# Mutating an antibody Fv against a DUF2000 protein

The starting design is an antibody Fv that sits across a short helix and the neighbouring loops of a DUF2000 domain-containing protein from Bacillota. All structures and binding effects here come from evaluating modelled interfaces, not from measurement.

Target: MKCIMIVDENLPTGIIANTTAALGISLASAVNGLIGKKLLDKDGRTHQGITNIPIPILTLSKEEIKVRYDELLEKQDEDIHVIGFSEIAQKSLNYDDYGVKLLGVSKSEINYLGLCLYGPKKKINKLTGNLKMLR

Starting design: VH: QVQLVQSGAEVKKPGASVKVSCKASGYTFTKSVMNWVRQAPGQGLEWIGWILPKKGITKYNEKFKGRVTMTRDTSISTAYMELSRLRSDDTAVYYCATGSEEDLLLLGYWGQGTLVTVSS VL: DIQMTQSPSSLSASVGDRVTITCKASQNSYNNLAWFQQKPGKAPKALIYSTSILQSGVPSRFSGSGSGTDFTLTISSLQPEDFATYYCQQWRNLVATFGQGTKLEIK

The prefixes H: and L: mark the heavy and light chains, each numbered sequentially, and unprefixed residues belong to the target. CDR-H2 lies against Val100, Leu103 and Gly104 and forms a salt bridge with Glu109. CDR-H3 spans Leu93 to Lys101, while the light chain meets Asn94 and Asp96. Each step is compared with the reference, the best design so far.

## Step 1: L:Leu94 to Ile

L:Leu94, in CDR-L3, rests against Asp96 and hydrogen-bonds to it through its backbone. Predicted affinity after the change to Ile stands far below that of the reference. No reliable pose emerges, so any explanation is tentative: branching next to the backbone may fit this site poorly.

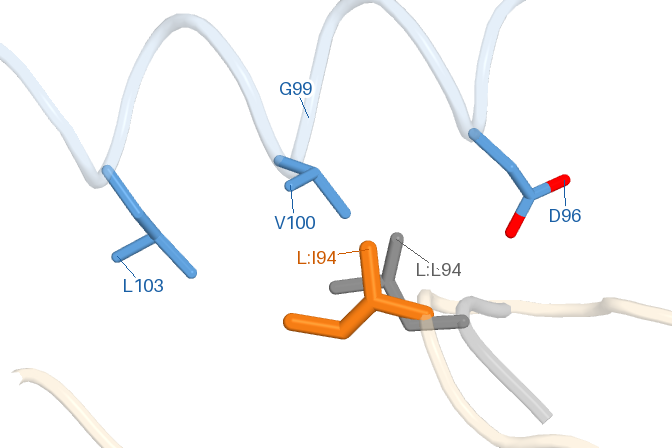
L:Leu94 to Ile near Asp96, Gly99, Val100 and Leu103, with the old side chain gray, the new one orange and target residues blue. Each close-up shows one of several predicted models, with close polar atoms joined by dashes; the text follows the consensus of the predictions, so the two can differ.

## Step 2: H:Lys55 to Asn

H:Lys55, in CDR-H2, lies against Gly104. The Asn variant should bind more tightly than the reference, according to the prediction. Its short amide hydrogen-bonds to the backbone of Leu103, probably a better-defined contact than flexible lysine offers, and L:Leu94 now reaches Gly99. This variant becomes the reference.

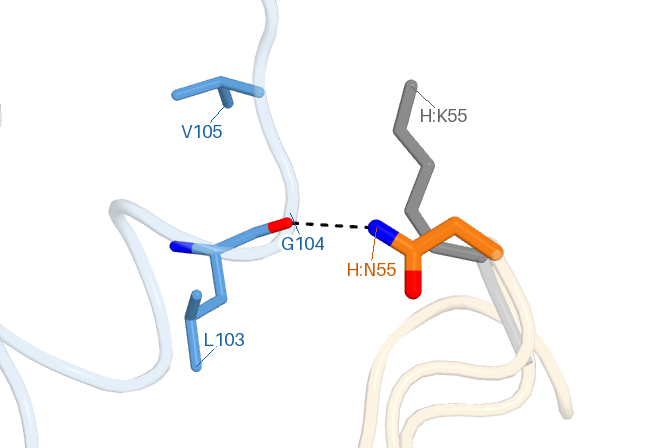
H:Lys55 to Asn beside Leu103, Gly104 and Val105.

## Step 3: L:Trp91 to Tyr

L:Trp91 packs against Asp96. Introducing Tyr sharply lowers predicted affinity. The variant has no dependable pose, but the smaller ring may fail to fill the space that tryptophan occupies.

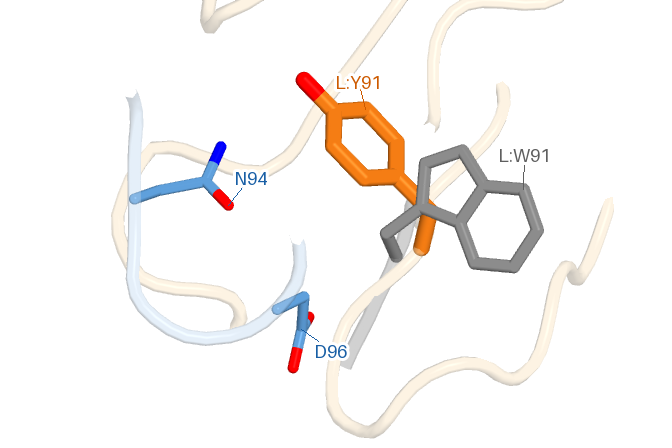
L:Trp91 to Tyr near Asn94 and Asp96.

## Step 4: H:Glu102 to Val and H:Asp103 to Ser

In CDR-H3, H:Glu102 makes a backbone hydrogen bond to Lys101, while H:Asp103 touches Leu93 and sits near the similarly charged Asp97. In our computational screen, the pair is predicted to strengthen binding. H:Val102 keeps the backbone bond, H:Ser103 only grazes Leu93 and Asp97, and L:Tyr49 gains contact with Leu93. Relief of charge repulsion is plausible, although this step cannot separate the mutations. Both enter the reference.

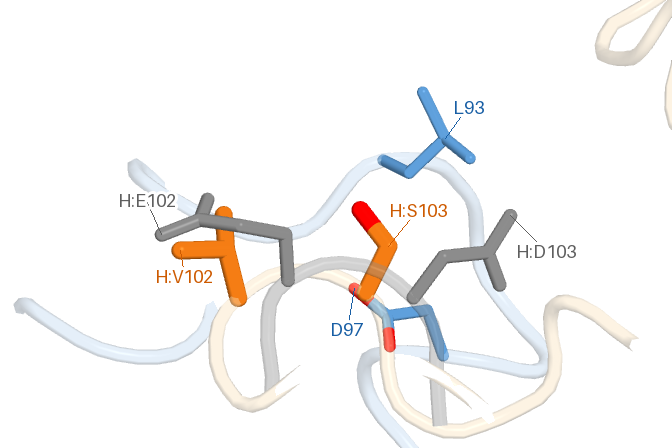
H:Glu102 to Val and H:Asp103 to Ser with Leu93 and Asp97.

## Step 5: H:Ile57 to Asp

H:Ile57 sits against Leu103. Here Asp greatly lowers predicted binding. It scarcely reaches Leu103, and L:Leu94 loses Gly99. A carboxylate is costly to strip of water and probably makes a poor partner for this hydrophobic patch.

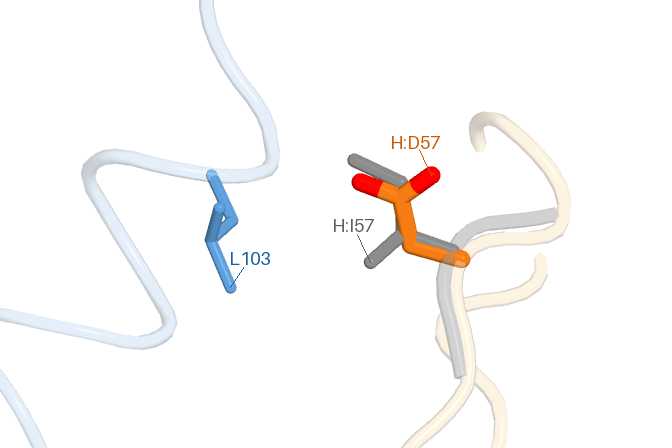
H:Ile57 to Asp beside Leu103.

## Step 6: H:Leu52 to Lys and L:Asn32 to His

H:Leu52 also contacts Leu103, while L:Asn32 rests on Asn94 and hydrogen-bonds to it. Computed affinity after both mutations falls far below that of the reference. No trustworthy pose is found. Charge beside Leu103 or a bulky ring beside Asn94 could each be responsible.

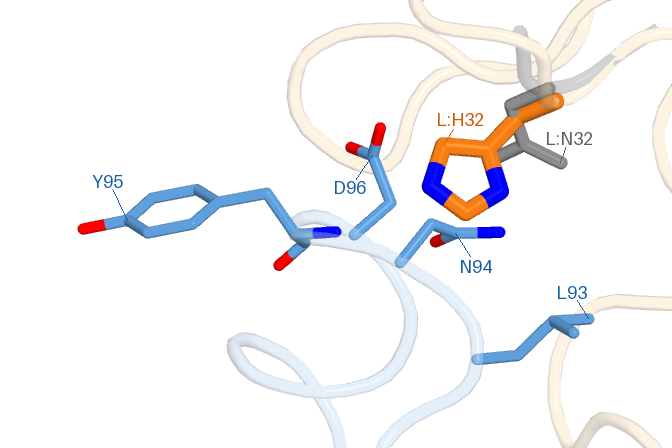
L:Asn32 to His, laid onto the earlier design's pose, with Leu93, Asn94, Tyr95 and Asp96.

## Step 7: L:Tyr30 to Ser and L:Asn32 to Ser

L:Tyr30 has no consistent target contact, whereas L:Asn32 bonds to Asn94. The double serine variant is expected to bind more tightly than the reference. L:Ser30 meets Tyr95 and hydrogen-bonds to Asp96, L:Ser32 only brushes Asn94, and H:Ser103 settles against Leu93. Smaller side chains may let CDR-L1 sit more comfortably. Both mutations are carried forward.

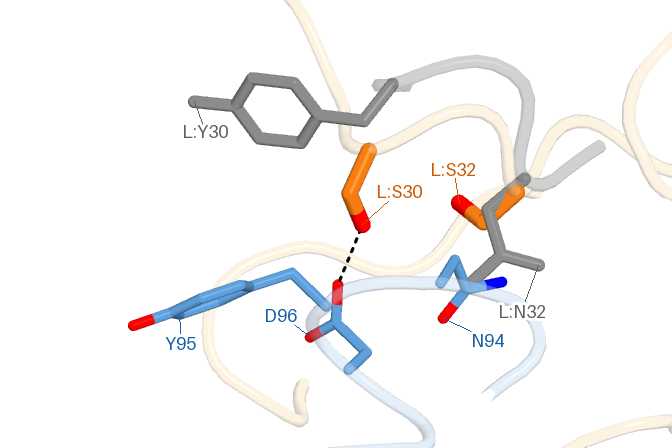
L:Tyr30 to Ser and L:Asn32 to Ser with Asn94, Tyr95 and Asp96.

## Step 8: H:Ser103 to Thr and L:Leu94 to Ser

H:Ser103 touches Leu93, and L:Leu94 by now covers Asp96, Gly99 and Val100. Introducing both mutations cuts predicted affinity steeply. H:Thr103 still meets Leu93, but L:Ser94 keeps only the backbone bond to Asp96. Although L:Ser50 gains Leu93, packing is lost between H:Val33 and Val100, H:Trp50 and Leu103, and H:Leu106 and Leu93. Removing leucine may loosen the wider interface, though threonine could contribute.

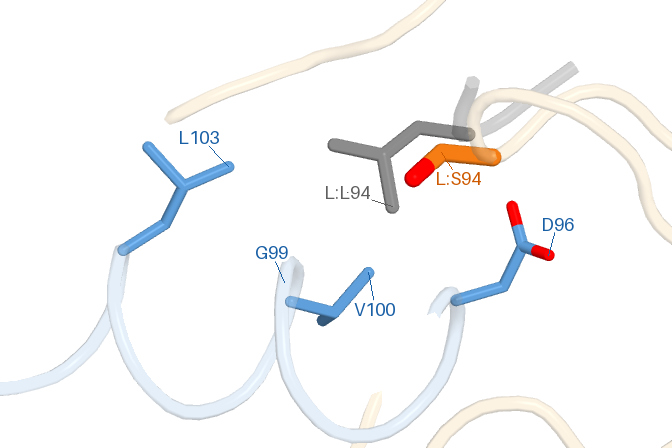
L:Leu94 to Ser near Asp96, Gly99, Val100 and Leu103.

## Step 9: H:Val102 to Glu

H:Val102 bonds to Lys101 through its backbone. Restoring Glu is predicted to leave binding about unchanged. The bond persists, so the side chain seems to matter little, and the gain in step 4 probably owes more to H:Asp103 to Ser. The reference keeps Val.

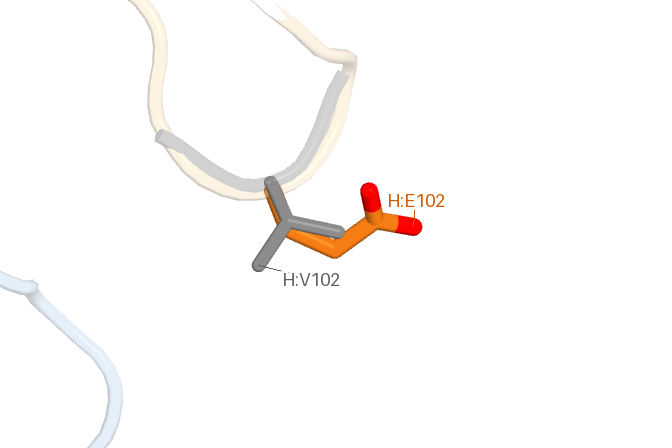
H:Val102 to Glu, with no target residue close enough to draw.

## Step 10: H:Leu106 to Val and L:Leu94 to Ala

H:Leu106 lies against Leu93, and L:Leu94 against Asp96, Gly99 and Val100. Here the pair lowers modelled binding. H:Val106 hardly reaches Leu93, L:Ala94 retains just its backbone bond, and H:Val33 loses Val100. Either shortened side chain could leave a costly gap.

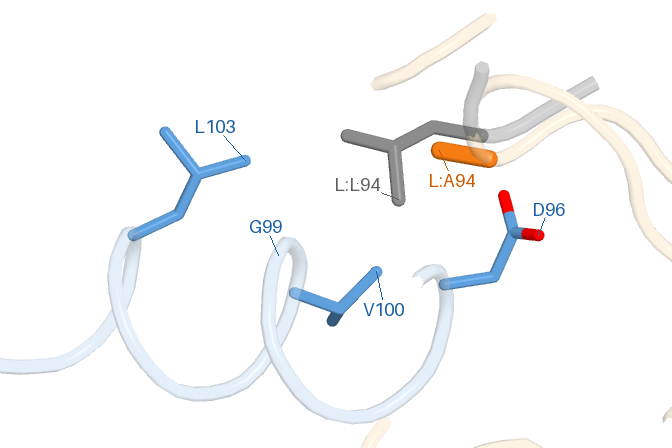
L:Leu94 to Ala near Asp96, Gly99, Val100 and Leu103.

## Step 11: H:Val102 to Met and L:Tyr49 to His

H:Val102 supplies its backbone bond to Lys101, and the framework residue L:Tyr49 touches Leu93. Predicted affinity after these mutations stands roughly level with that of the reference. Both contacts survive, suggesting that another ring can serve beside Leu93. Neither mutation is adopted.

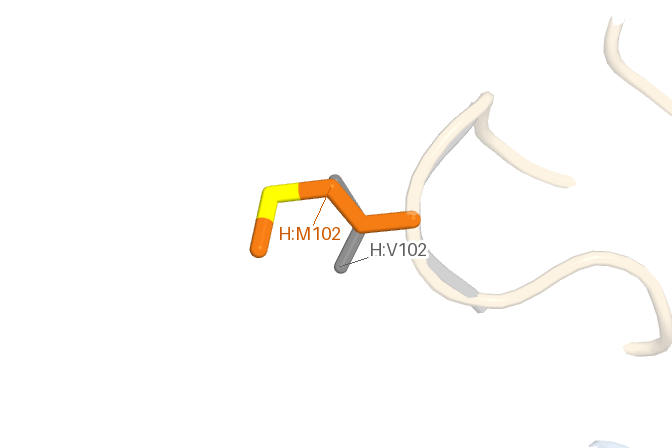
H:Val102 to Met, with no target residue near enough to show.

## Step 12: H:Leu52 to Asn

H:Leu52 packs against Leu103. The Asn variant should, by prediction, bind far less tightly than the reference. It merely skims Val100 and Gly104, while H:Val33 loses Val100 and H:Trp50 loses Leu103. Together with the lysine in step 6, this suggests that the position needs a hydrophobic side chain.

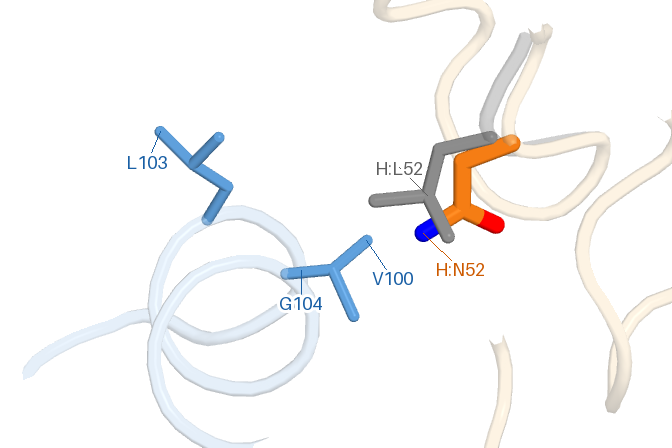
H:Leu52 to Asn with Val100, Leu103 and Gly104.

## Step 13: L:Ser50 to Asn and L:Leu94 to Val

L:Ser50 grazes Leu93, while L:Leu94 spans Asp96, Gly99 and Val100. Introducing the pair lowers predicted affinity. L:Asn50 hydrogen-bonds to Asn94 and the Leu93 backbone, but L:Val94 holds only Asp96. H:Val33 and H:Leu106 also lose their packing. The added bonds apparently cannot make up for the lost nonpolar contact.

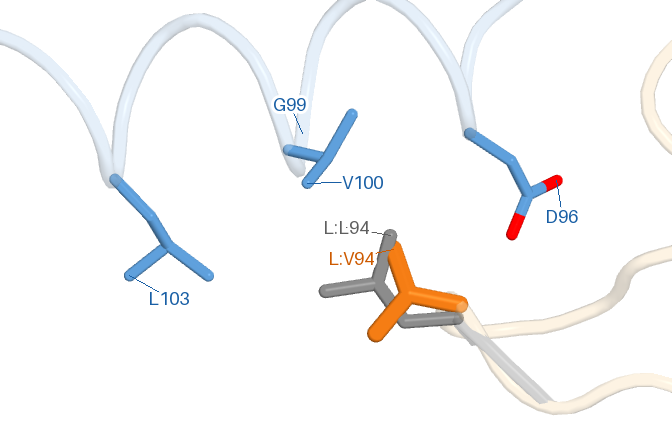
L:Leu94 to Val near Asp96, Gly99, Val100 and Leu103.

## Step 14: H:Lys54 to Met and L:Ser50 to Thr

H:Lys54 lies on Gly104, hydrogen-bonds to its backbone and forms the salt bridge with Glu109, while L:Ser50 just brushes Leu93. Our screen predicts that the pair weakens binding. H:Met54 keeps only the packing, L:Thr50 makes glancing contact with Leu93 and Asn94, and H:Leu106 loses Leu93. Losing the charged amine is a likely cause, though it is not tested alone.

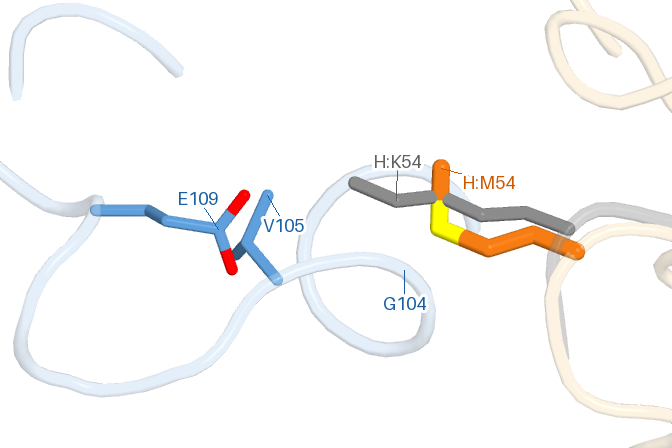
H:Lys54 to Met with Gly104, Val105 and Glu109.

## Step 15: H:Leu105 to Gln and L:Ser32 to Gln

H:Leu105 rests on Asp96 and Val100, and L:Ser32 lightly touches Asn94. Here the two glutamines lower predicted binding sharply. H:Gln105 contacts Leu93 instead, L:Gln32 packs and hydrogen-bonds with Asn94, and H:Val102 gains packing on Lys101. However, H:Val33, H:Trp50 and H:Ser103 lose contacts with Val100, Leu103 and Leu93 respectively. Uncovering Val100 may outweigh the gains.

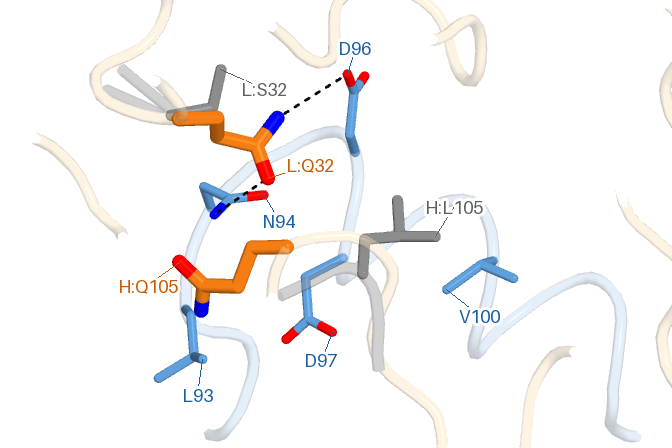
H:Leu105 to Gln and L:Ser32 to Gln with Leu93, Asn94, Asp96, Asp97 and Val100.

## Step 16: L:Ser30 to Pro

L:Ser30 touches Tyr95 and hydrogen-bonds to Asp96. Computed affinity with Pro stays about level with that of the reference. Proline gives up both contacts and only grazes Asn94, so those contacts seem dispensable and may not explain step 7. The reference keeps Ser.

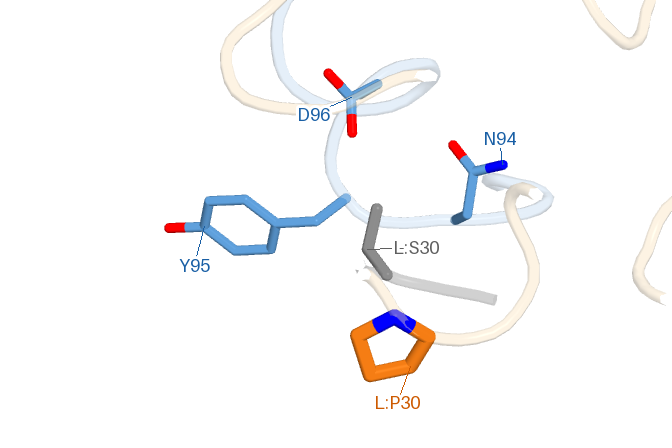
L:Ser30 to Pro with Asn94, Tyr95 and Asp96.

## Step 17: H:Leu105 to Asp

H:Leu105 covers Asp96 and Val100. The Asp variant is expected to bind much less tightly than the reference. It hydrogen-bonds to Asn94 instead, while H:Ser103 and H:Leu106 lose Leu93 and L:Leu94 loses Val100. As with glutamine, a polar group seems unable to replace leucine's packing, and nearby Asp96 and Asp97 may add repulsion.

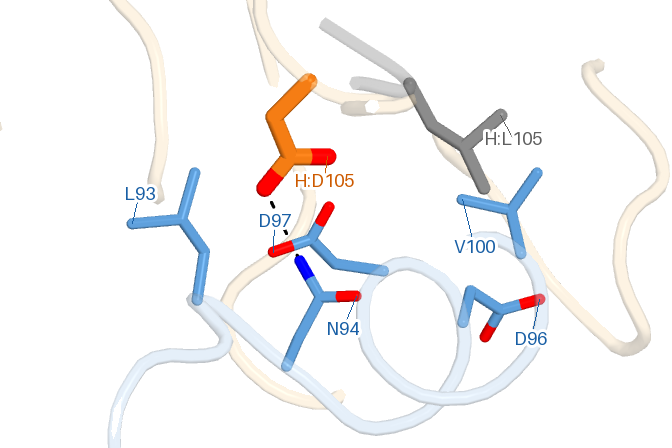
H:Leu105 to Asp with Leu93, Asn94, Asp96, Asp97 and Val100.

## The final design

The best design is the reference established in step 7. It carries H:Lys55 to Asn, H:Glu102 to Val, H:Asp103 to Ser, L:Tyr30 to Ser and L:Asn32 to Ser. Its interface is modelled with confidence, and its predicted binding is far stronger than at the start.

Final design: VH: QVQLVQSGAEVKKPGASVKVSCKASGYTFTKSVMNWVRQAPGQGLEWIGWILPKNGITKYNEKFKGRVTMTRDTSISTAYMELSRLRSDDTAVYYCATGSEVSLLLLGYWGQGTLVTVSS VL: DIQMTQSPSSLSASVGDRVTITCKASQNSSNSLAWFQQKPGKAPKALIYSTSILQSGVPSRFSGSGSGTDFTLTISSLQPEDFATYYCQQWRNLVATFGQGTKLEIK

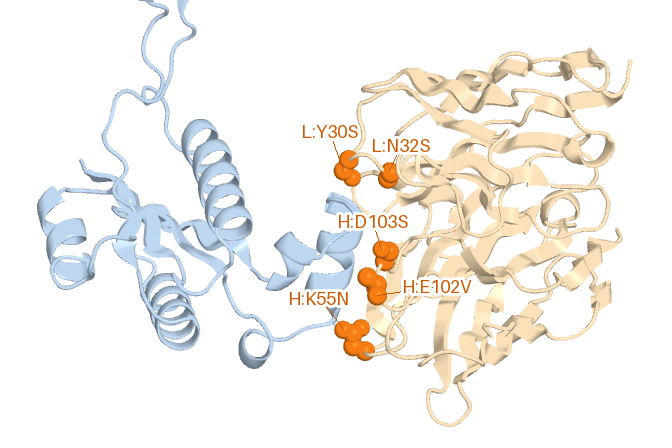
The final complex, with the target pale blue, the binder pale orange and side chains that differ from the start as orange spheres.

## What this target wants

The predictions favor hydrophobic cover over Val100 and Leu103, especially from H:Leu52, H:Ile57 and H:Leu105. Around Asp96 they favor the large ring of L:Trp91 and leucine at L:94, where even isoleucine fares badly. H:Val33, H:Trp50 and H:Leu104 complete this cover in the model, though none is mutated here.

At the edges, the predictions favor Asn at H:55 to bond with the target backbone and a small neutral residue at H:103 near Asp97. Evidence from paired mutations also supports Lys at H:54 facing Glu109, Leu at H:106 against Leu93, and serines at L:30 and L:32. H:102 accepts varied side chains, and L:30 tolerates proline.

The changes to avoid, by these predictions, are polar or charged groups on the hydrophobic patch, acids near Asp96 and Asp97, and new hydrogen bonds that come at the expense of packing.